Researcher: The target is a CRM domain-containing protein, and the site spans helices, strands and loops.

Target sequence: MSLSKKQVKFLKKKSHTVDPIFQIGKQGITDQILAELHDAIEKRELIKVSVLQNSAMTNKEIATFIEDNSDIKVIDSIGRVLVLYKSSSYENNRLISDKVRGVD

Starting 65-residue minibinder: PSADDRKAALMKEARELLLAIPGLSNDGFDAAFREMNKIIQDPKLSDAEKVAKMKEIVAKIKAAQ

In silico complex, binder last:
Amino acid sequence: MSLSKKQVKFLKKKSHTVDPIFQIGKQGITDQILAELHDAIEKRELIKVSVLQNSAMTNKEIATFIEDNSDIKVIDSIGRVLVLYKSSSYENNRLISDKVRGVD
Amino acid sequence: PSADDRKAALMKEARELLLAIPGLSNDGFDAAFREMNKIIQDPKLSDAEKVAKMKEIVAKIKAAQ
Repeated sequence: MSLSKKQVKFLKKKSHTVDPIFQIGKQGITDQILAELHDAIEKRELIKVSVLQNSAMTNKEIATFIEDNSDIKVIDSIGRVLVLYKSSSYENNRLISDKVRGVD
Repeated sequence: PSADDRKAALMKEARELLLAIPGLSNDGFDAAFREMNKIIQDPKLSDAEKVAKMKEIVAKIKAAQ
């Protein structure tokens, strides 16, 4: 299911209070980092990743890798930060996605 | 390692310390991570002092559970 423009706007606004808890450094994004992101986003639904200056990959390359290799959506890219969203597979964790479904 | 690499390692340690706390809510995680990030950014603290202070935060959270 794709996100509507209103739903993306809601998520962007929600993300303003989220601190990046993952850093992408010299090695860029790897399968191991993507697995860790997927585990965290299943609980949190909305996370931010910072891309360090020594990263071999650009924001666009990292975003493409994430979207091509997972069900995680990149909903925003601001400076060296990517905002990631996924509705959790677990009902008890759907605190954000339950609100997203209510956005018309 | 560069200053950025050292900060990234400390931020990774902060994340791992908090993920290891059973039953910590997302809001609790976020509040604690913000506190740890302030510690990581403090130029007056050594890396050892930063780790010690982050572990004190973990102990305080566990005691409150």

How do they meet?

Modeller: All structures and outcomes here are computed, not measured. The binder's first helix lies against target I21, F22 and Q23, while its second reaches target D19, I21 and R44. Each variant makes swaps in the template, the best binder so far.

Researcher: If the template acquires M11Y and F29M, which way does binding move?

Modeller: Sharply downward, the predictions say. Binder M11 rests on target Q23, and F29 on target I21 and R44. The variant has no reliable pose, and either swap could be responsible.

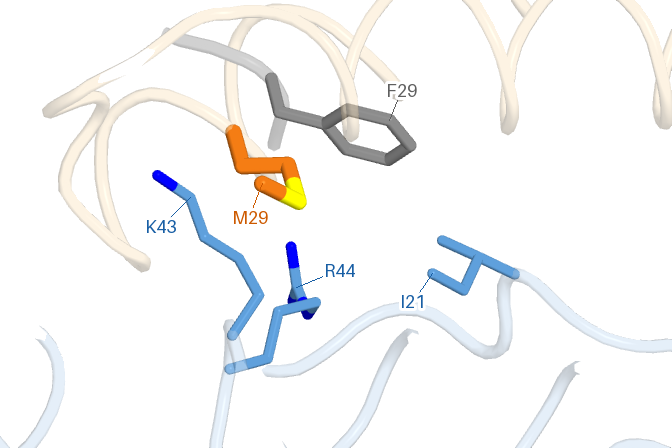
F29M beside target I21, K43 and R44, with the old side chain gray, the new one orange and the target's residues blue. These views use one predicted model apiece and draw its polar contacts as dashes; the text follows the consensus of the predictions, so the two can differ.

Researcher: Would you keep or drop a variant with D4G, D30K and R34K?

Modeller: Drop it; predicted binding suffers badly, with no convincing placement. Binder D4 only grazes the target, but D30 and R34 form salt bridges with target R44 and D19. Lysine at 30 may repel the arginine that aspartate attracts.

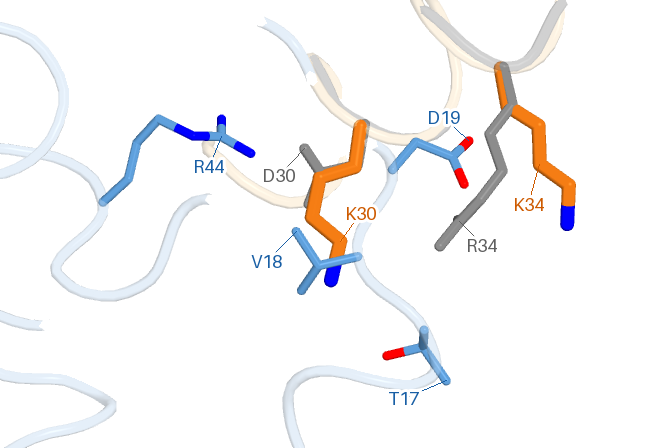
D30K and R34K, overlaid on the template's pose, near target T17, D19 and R44.

Researcher: What is the expected effect of L19F?

Modeller: It is expected to enhance binding, and it enters the template. Leucine at this first-helix position makes no steady contact, whereas phenylalanine nestles against target I21, A40, K43 and R44. The larger ring probably reaches nonpolar surface, including the hydrocarbon stems of lysine and arginine. Binder K12 also gains a salt bridge to target E36, while binder N26 loses its hydrogen bond to the target's K43 backbone.

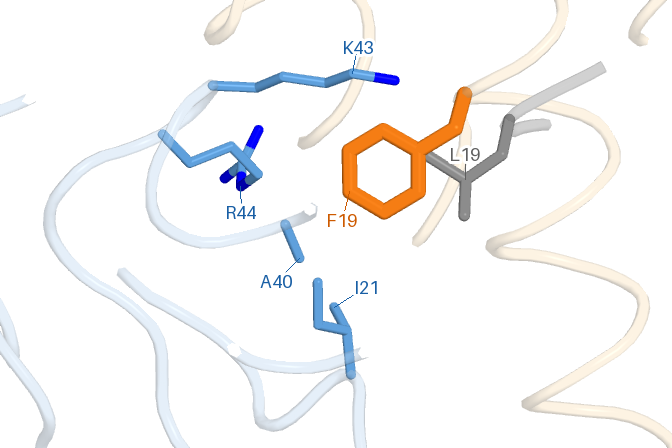
L19F with target I21, A40, K43 and R44.

Researcher: Where would D5Y, F19Q and R34K take binding?

Modeller: Downward, by prediction. Binder Y5 loses the hydrogen bond to target N54, and polar Q19 merely brushes target A40. Binder K34 preserves the links to target T17 and D19, so the other two swaps are likelier causes.

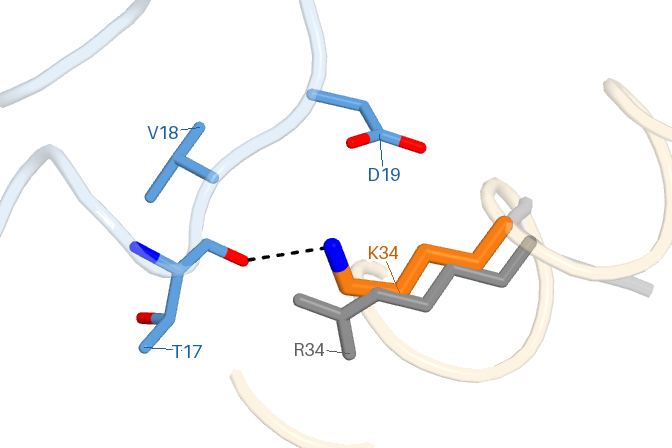
R34K with target T17, V18 and D19.

Researcher: Keep or drop M11F with F33M?

Modeller: Drop it; modelled binding falls steeply. Positions 11 and 33 lose their hold on target Q23 and I21, respectively, and binder R34 loses its hydrogen bond to the target's T17 backbone. This pair alone cannot tell us which swap is at fault.

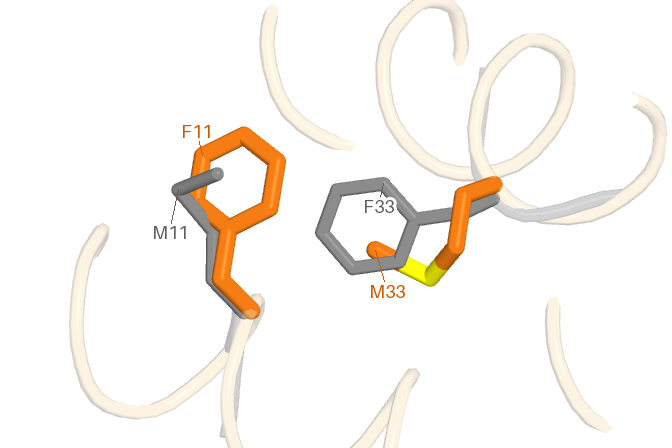
M11F and F33M, with the old binder overlaid on the new pose.

Researcher: What should I expect from R15I, D30Q and F33Y?

Modeller: Much weaker predicted binding, without a settled pose. Binder R15 hydrogen-bonds to the target's I21 backbone, leans on its F22 and pairs with its E36. Isoleucine can supply neither polar interaction. The other swaps remove a charge facing target R44 and add a hydroxyl near target I21, so all three may contribute.

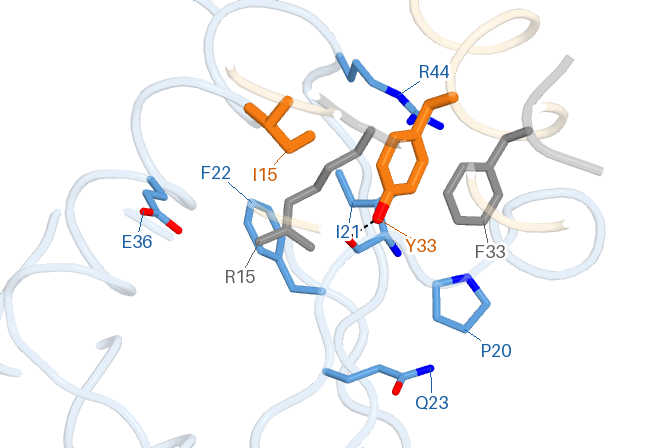
R15I and F33Y with target I21, F22, E36 and R44.

Researcher: Suppose the template takes M11L and F19I. Up or down?

Modeller: Far down in the predictions, and no dependable pose emerges. Both residues stay hydrophobic, but short, branched isoleucine may not span the ring's patch around target A40. Leucine's effect beside target Q23 cannot be separated out.

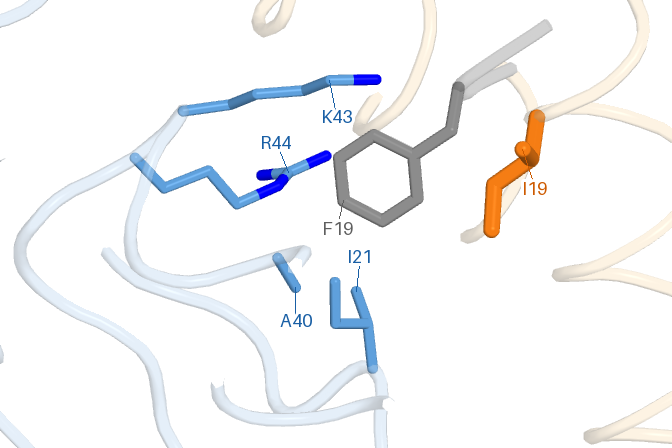
F19I with target I21, A40, K43 and R44.

Researcher: Would you keep F19W, D30Q and R34E?

Modeller: No; computed binding suffers greatly, and the placement is uncertain. Tryptophan may be too bulky for the phenylalanine's spot, glutamine gives up the salt bridge to target R44, and glutamate would face the like charge of target D19.

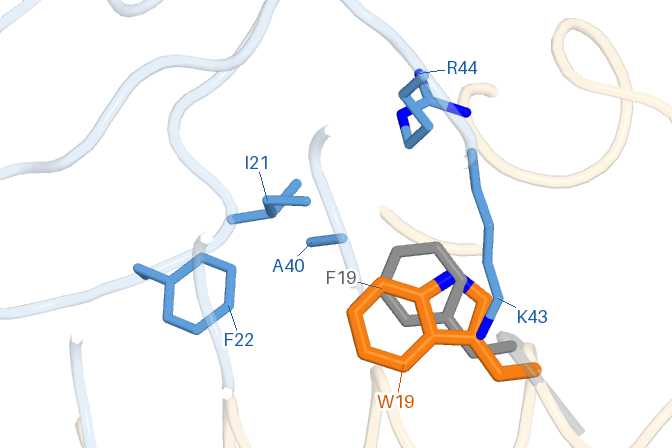
F19W with target I21, F22, A40, K43 and R44.

Researcher: What is the expected effect of M11S with R15K?

Modeller: It is expected to diminish binding severely, leaving no credible pose. Serine offers target Q23 little surface. Lysine stays positive, but may be unable to engage both target E36 and the I21 backbone as arginine's forked tip can.

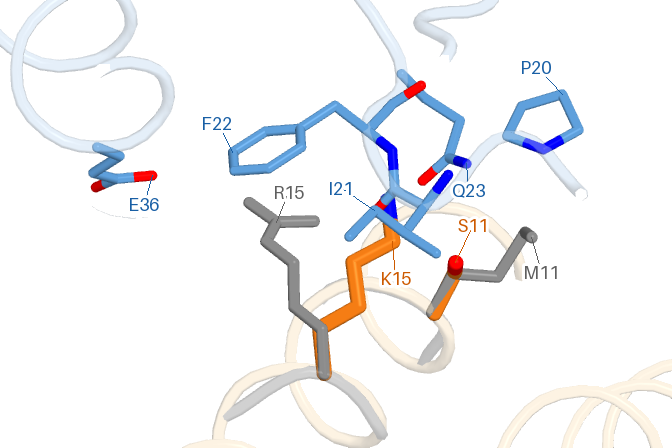
R15K and M11S, overlaid on the template's pose, near target I21, F22, Q23 and E36.

Researcher: Which direction does binding take with F33I alone?

Modeller: Steeply downward, as modelled. Binder F33 lies against target I21, and with isoleucine the binder finds no reliable position. Since this swap stands alone, it suggests that the ring's shape or reach matters beyond simple hydrophobicity.

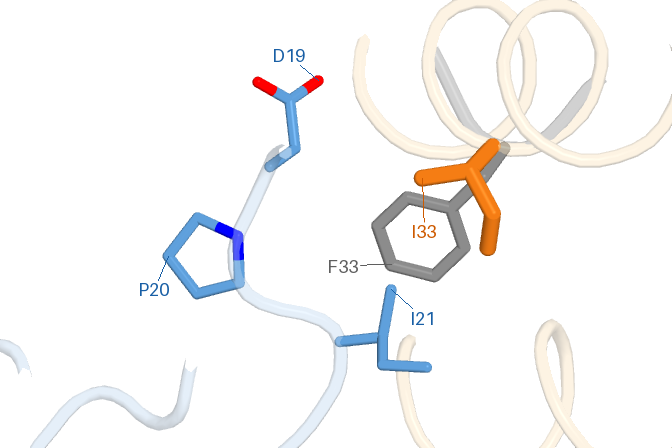
F33I, overlaid on the template's pose, near target D19, P20 and I21.

Researcher: Keep or drop F19I, F33P and R34K?

Modeller: Drop them; predicted binding is far poorer, with no trustworthy pose. Two rings touching target I21 disappear together, and proline may also distort the second helix.

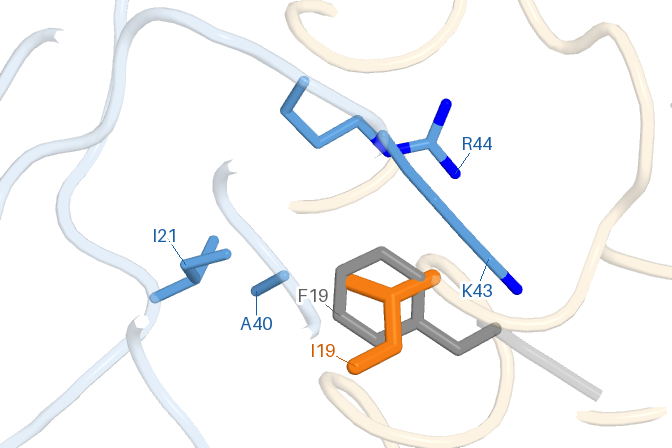
F19I beside target I21, A40, K43 and R44.

Researcher: And the expected effect of R34M?

Modeller: Essentially none on predicted binding, so the template stays. Arginine bonds to the target's T17 backbone and pairs with its D19, while methionine just skims D19. Those polar links may add little because water competes for them.

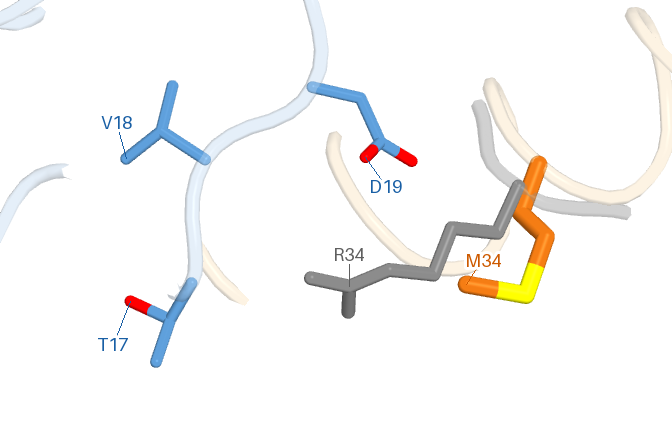
R34M with target T17, V18 and D19.

Researcher: If the template acquires K7H and M11F, where does binding go?

Modeller: Upward, by prediction, and both swaps are carried forward. Binder F11 covers target I21, F22 and Q23, where methionine meets only Q23. Position 7 goes from no steady contact to grazing that glutamine. New hydrogen bonds join binder D5 to the target's K26 backbone, and the binder's A8 backbone to target Q23. The broader ring plausibly helps, though it isn't isolated. Its earlier failure may therefore reflect the accompanying F33M.

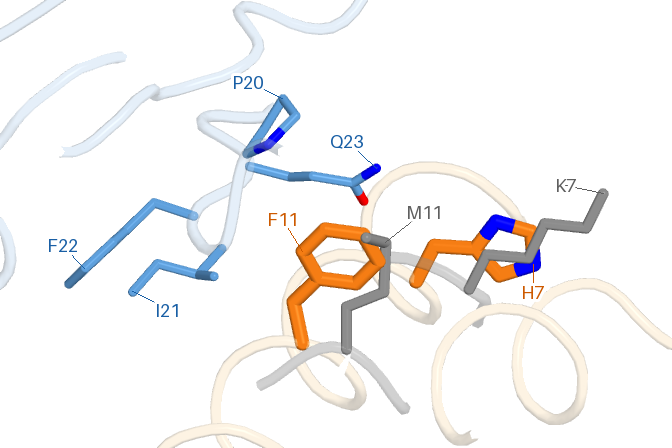
M11F and K7H with target I21, F22 and Q23.

Researcher: Would you keep D5E, A20G and N26F?

Modeller: Keep them; modelled binding improves, making this the template. Binder N26 touches target R44, while F26 adds target K14, V18 and I96 and retains its own backbone's hydrogen bond to R44. Binder D27 gains a salt bridge to target K14. Binder E5 loses the aspartate's hydrogen bonds, though D4 picks up target N54, and position 20 has no steady contact either way. Extra nonpolar burial at 26 is a likely explanation, but the swaps come together.

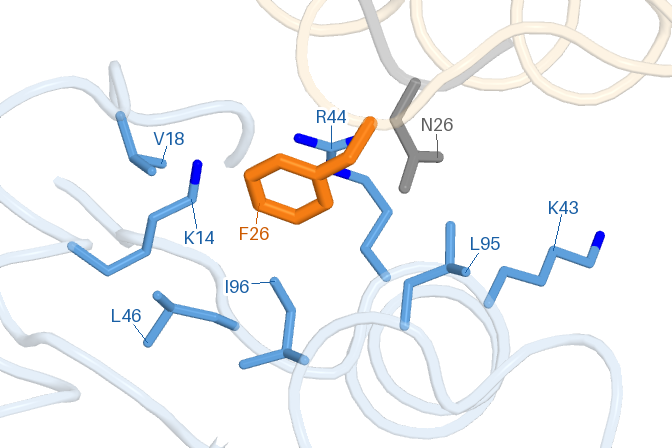
N26F with target K14, V18, R44 and I96.

Researcher: What is R34H expected to do?

Modeller: Leave predicted binding about level, so the template keeps arginine. Histidine trades the salt bridge and the link to target T17 for a hydrogen bond to target D19. Again, position 34 looks tolerant.

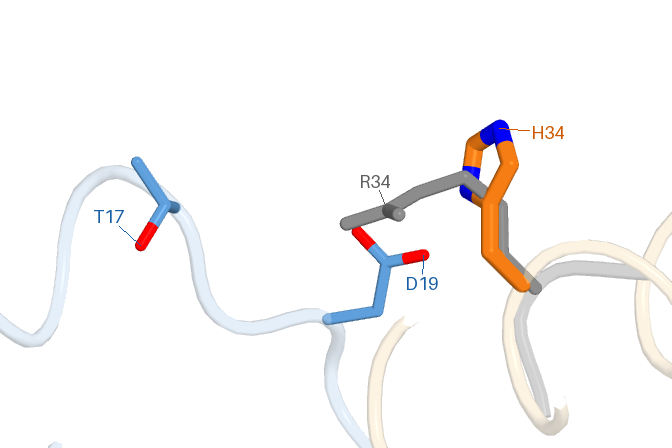
R34H with target T17 and D19.

Researcher: Which way would F19L and F26N move binding?

Modeller: Strongly downward, as computed. Binder L19 still touches target A40, K43 and R44, but N26 only hydrogen-bonds to R44, giving up target K14, V18 and I96. Binder D27 loses its salt bridge, although D30 regains one. The contacts point toward position 26, yet leucine at 19 is also the poorer choice in the starting design.

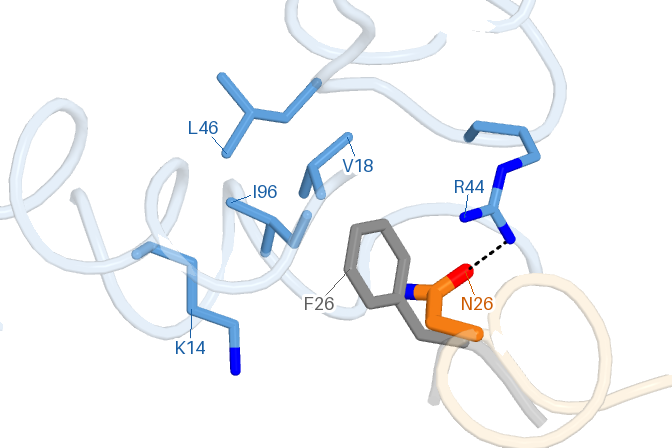
F26N with target K14, V18, R44 and I96.

Researcher: Keep or drop F11W, R15K and D27E?

Modeller: Drop them; predicted binding suffers heavily, and no clear pose remains. Each swap preserves chemical class but alters size or reach, at target F22, E36 and K14 respectively. Without new contacts to inspect, the cause is unresolved.

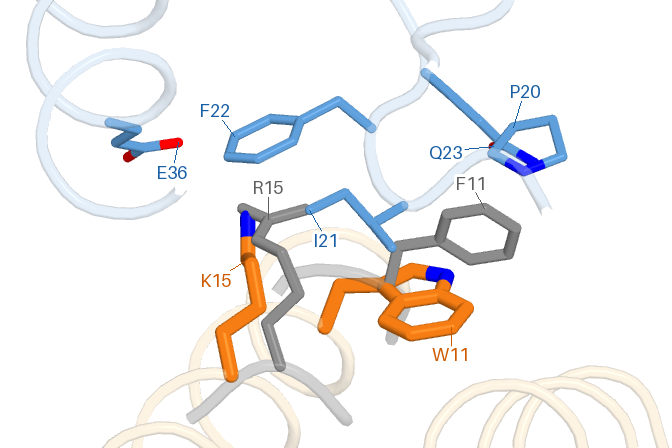
R15K and F11W with target I21, F22, Q23 and E36.

Researcher: Which design comes out best overall?

Modeller: The template carrying D5E, K7H, M11F, L19F, A20G and N26F. It has a confident modelled interface and is predicted to bind far better than the start.

Its sequence: PSADERHAALFKEARELLFGIPGLSFDGFDAAFREMNKIIQDPKLSDAEKVAKMKEIVAKIKAAQ

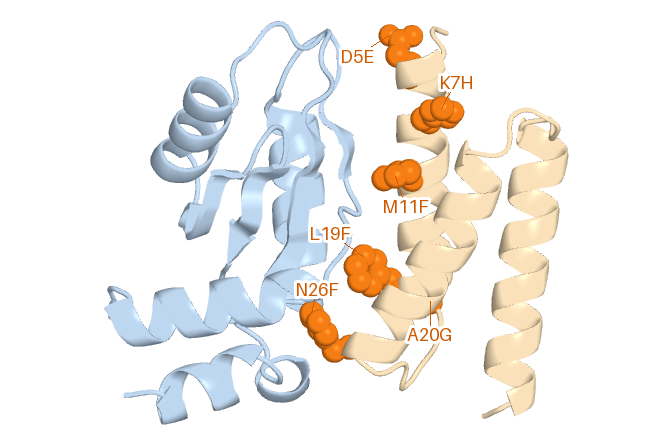
The final complex, with the target pale blue, the binder pale orange and side chains that differ from the start as orange spheres.

Researcher: What does this target want from a binder?

Modeller: The predictions favor phenylalanines on both binder helices: F11 over target I21, F22 and Q23; F19 against target A40, K43 and R44; F26 among target K14, V18, R44 and I96; and F29 and F33 on target I21. Single swaps support F19 and F33, while the others rest on combined changes.

They also favor binder R15 facing target E36, and aspartates at 27 and 30 near the target's basic residues, though none is tested alone. Binder position 34 tolerates methionine or histidine. The predictions argue against trading the rings for aliphatic or polar side chains and, less certainly, against tryptophan at 11 or 19, replacing R15, or reversing interface charges.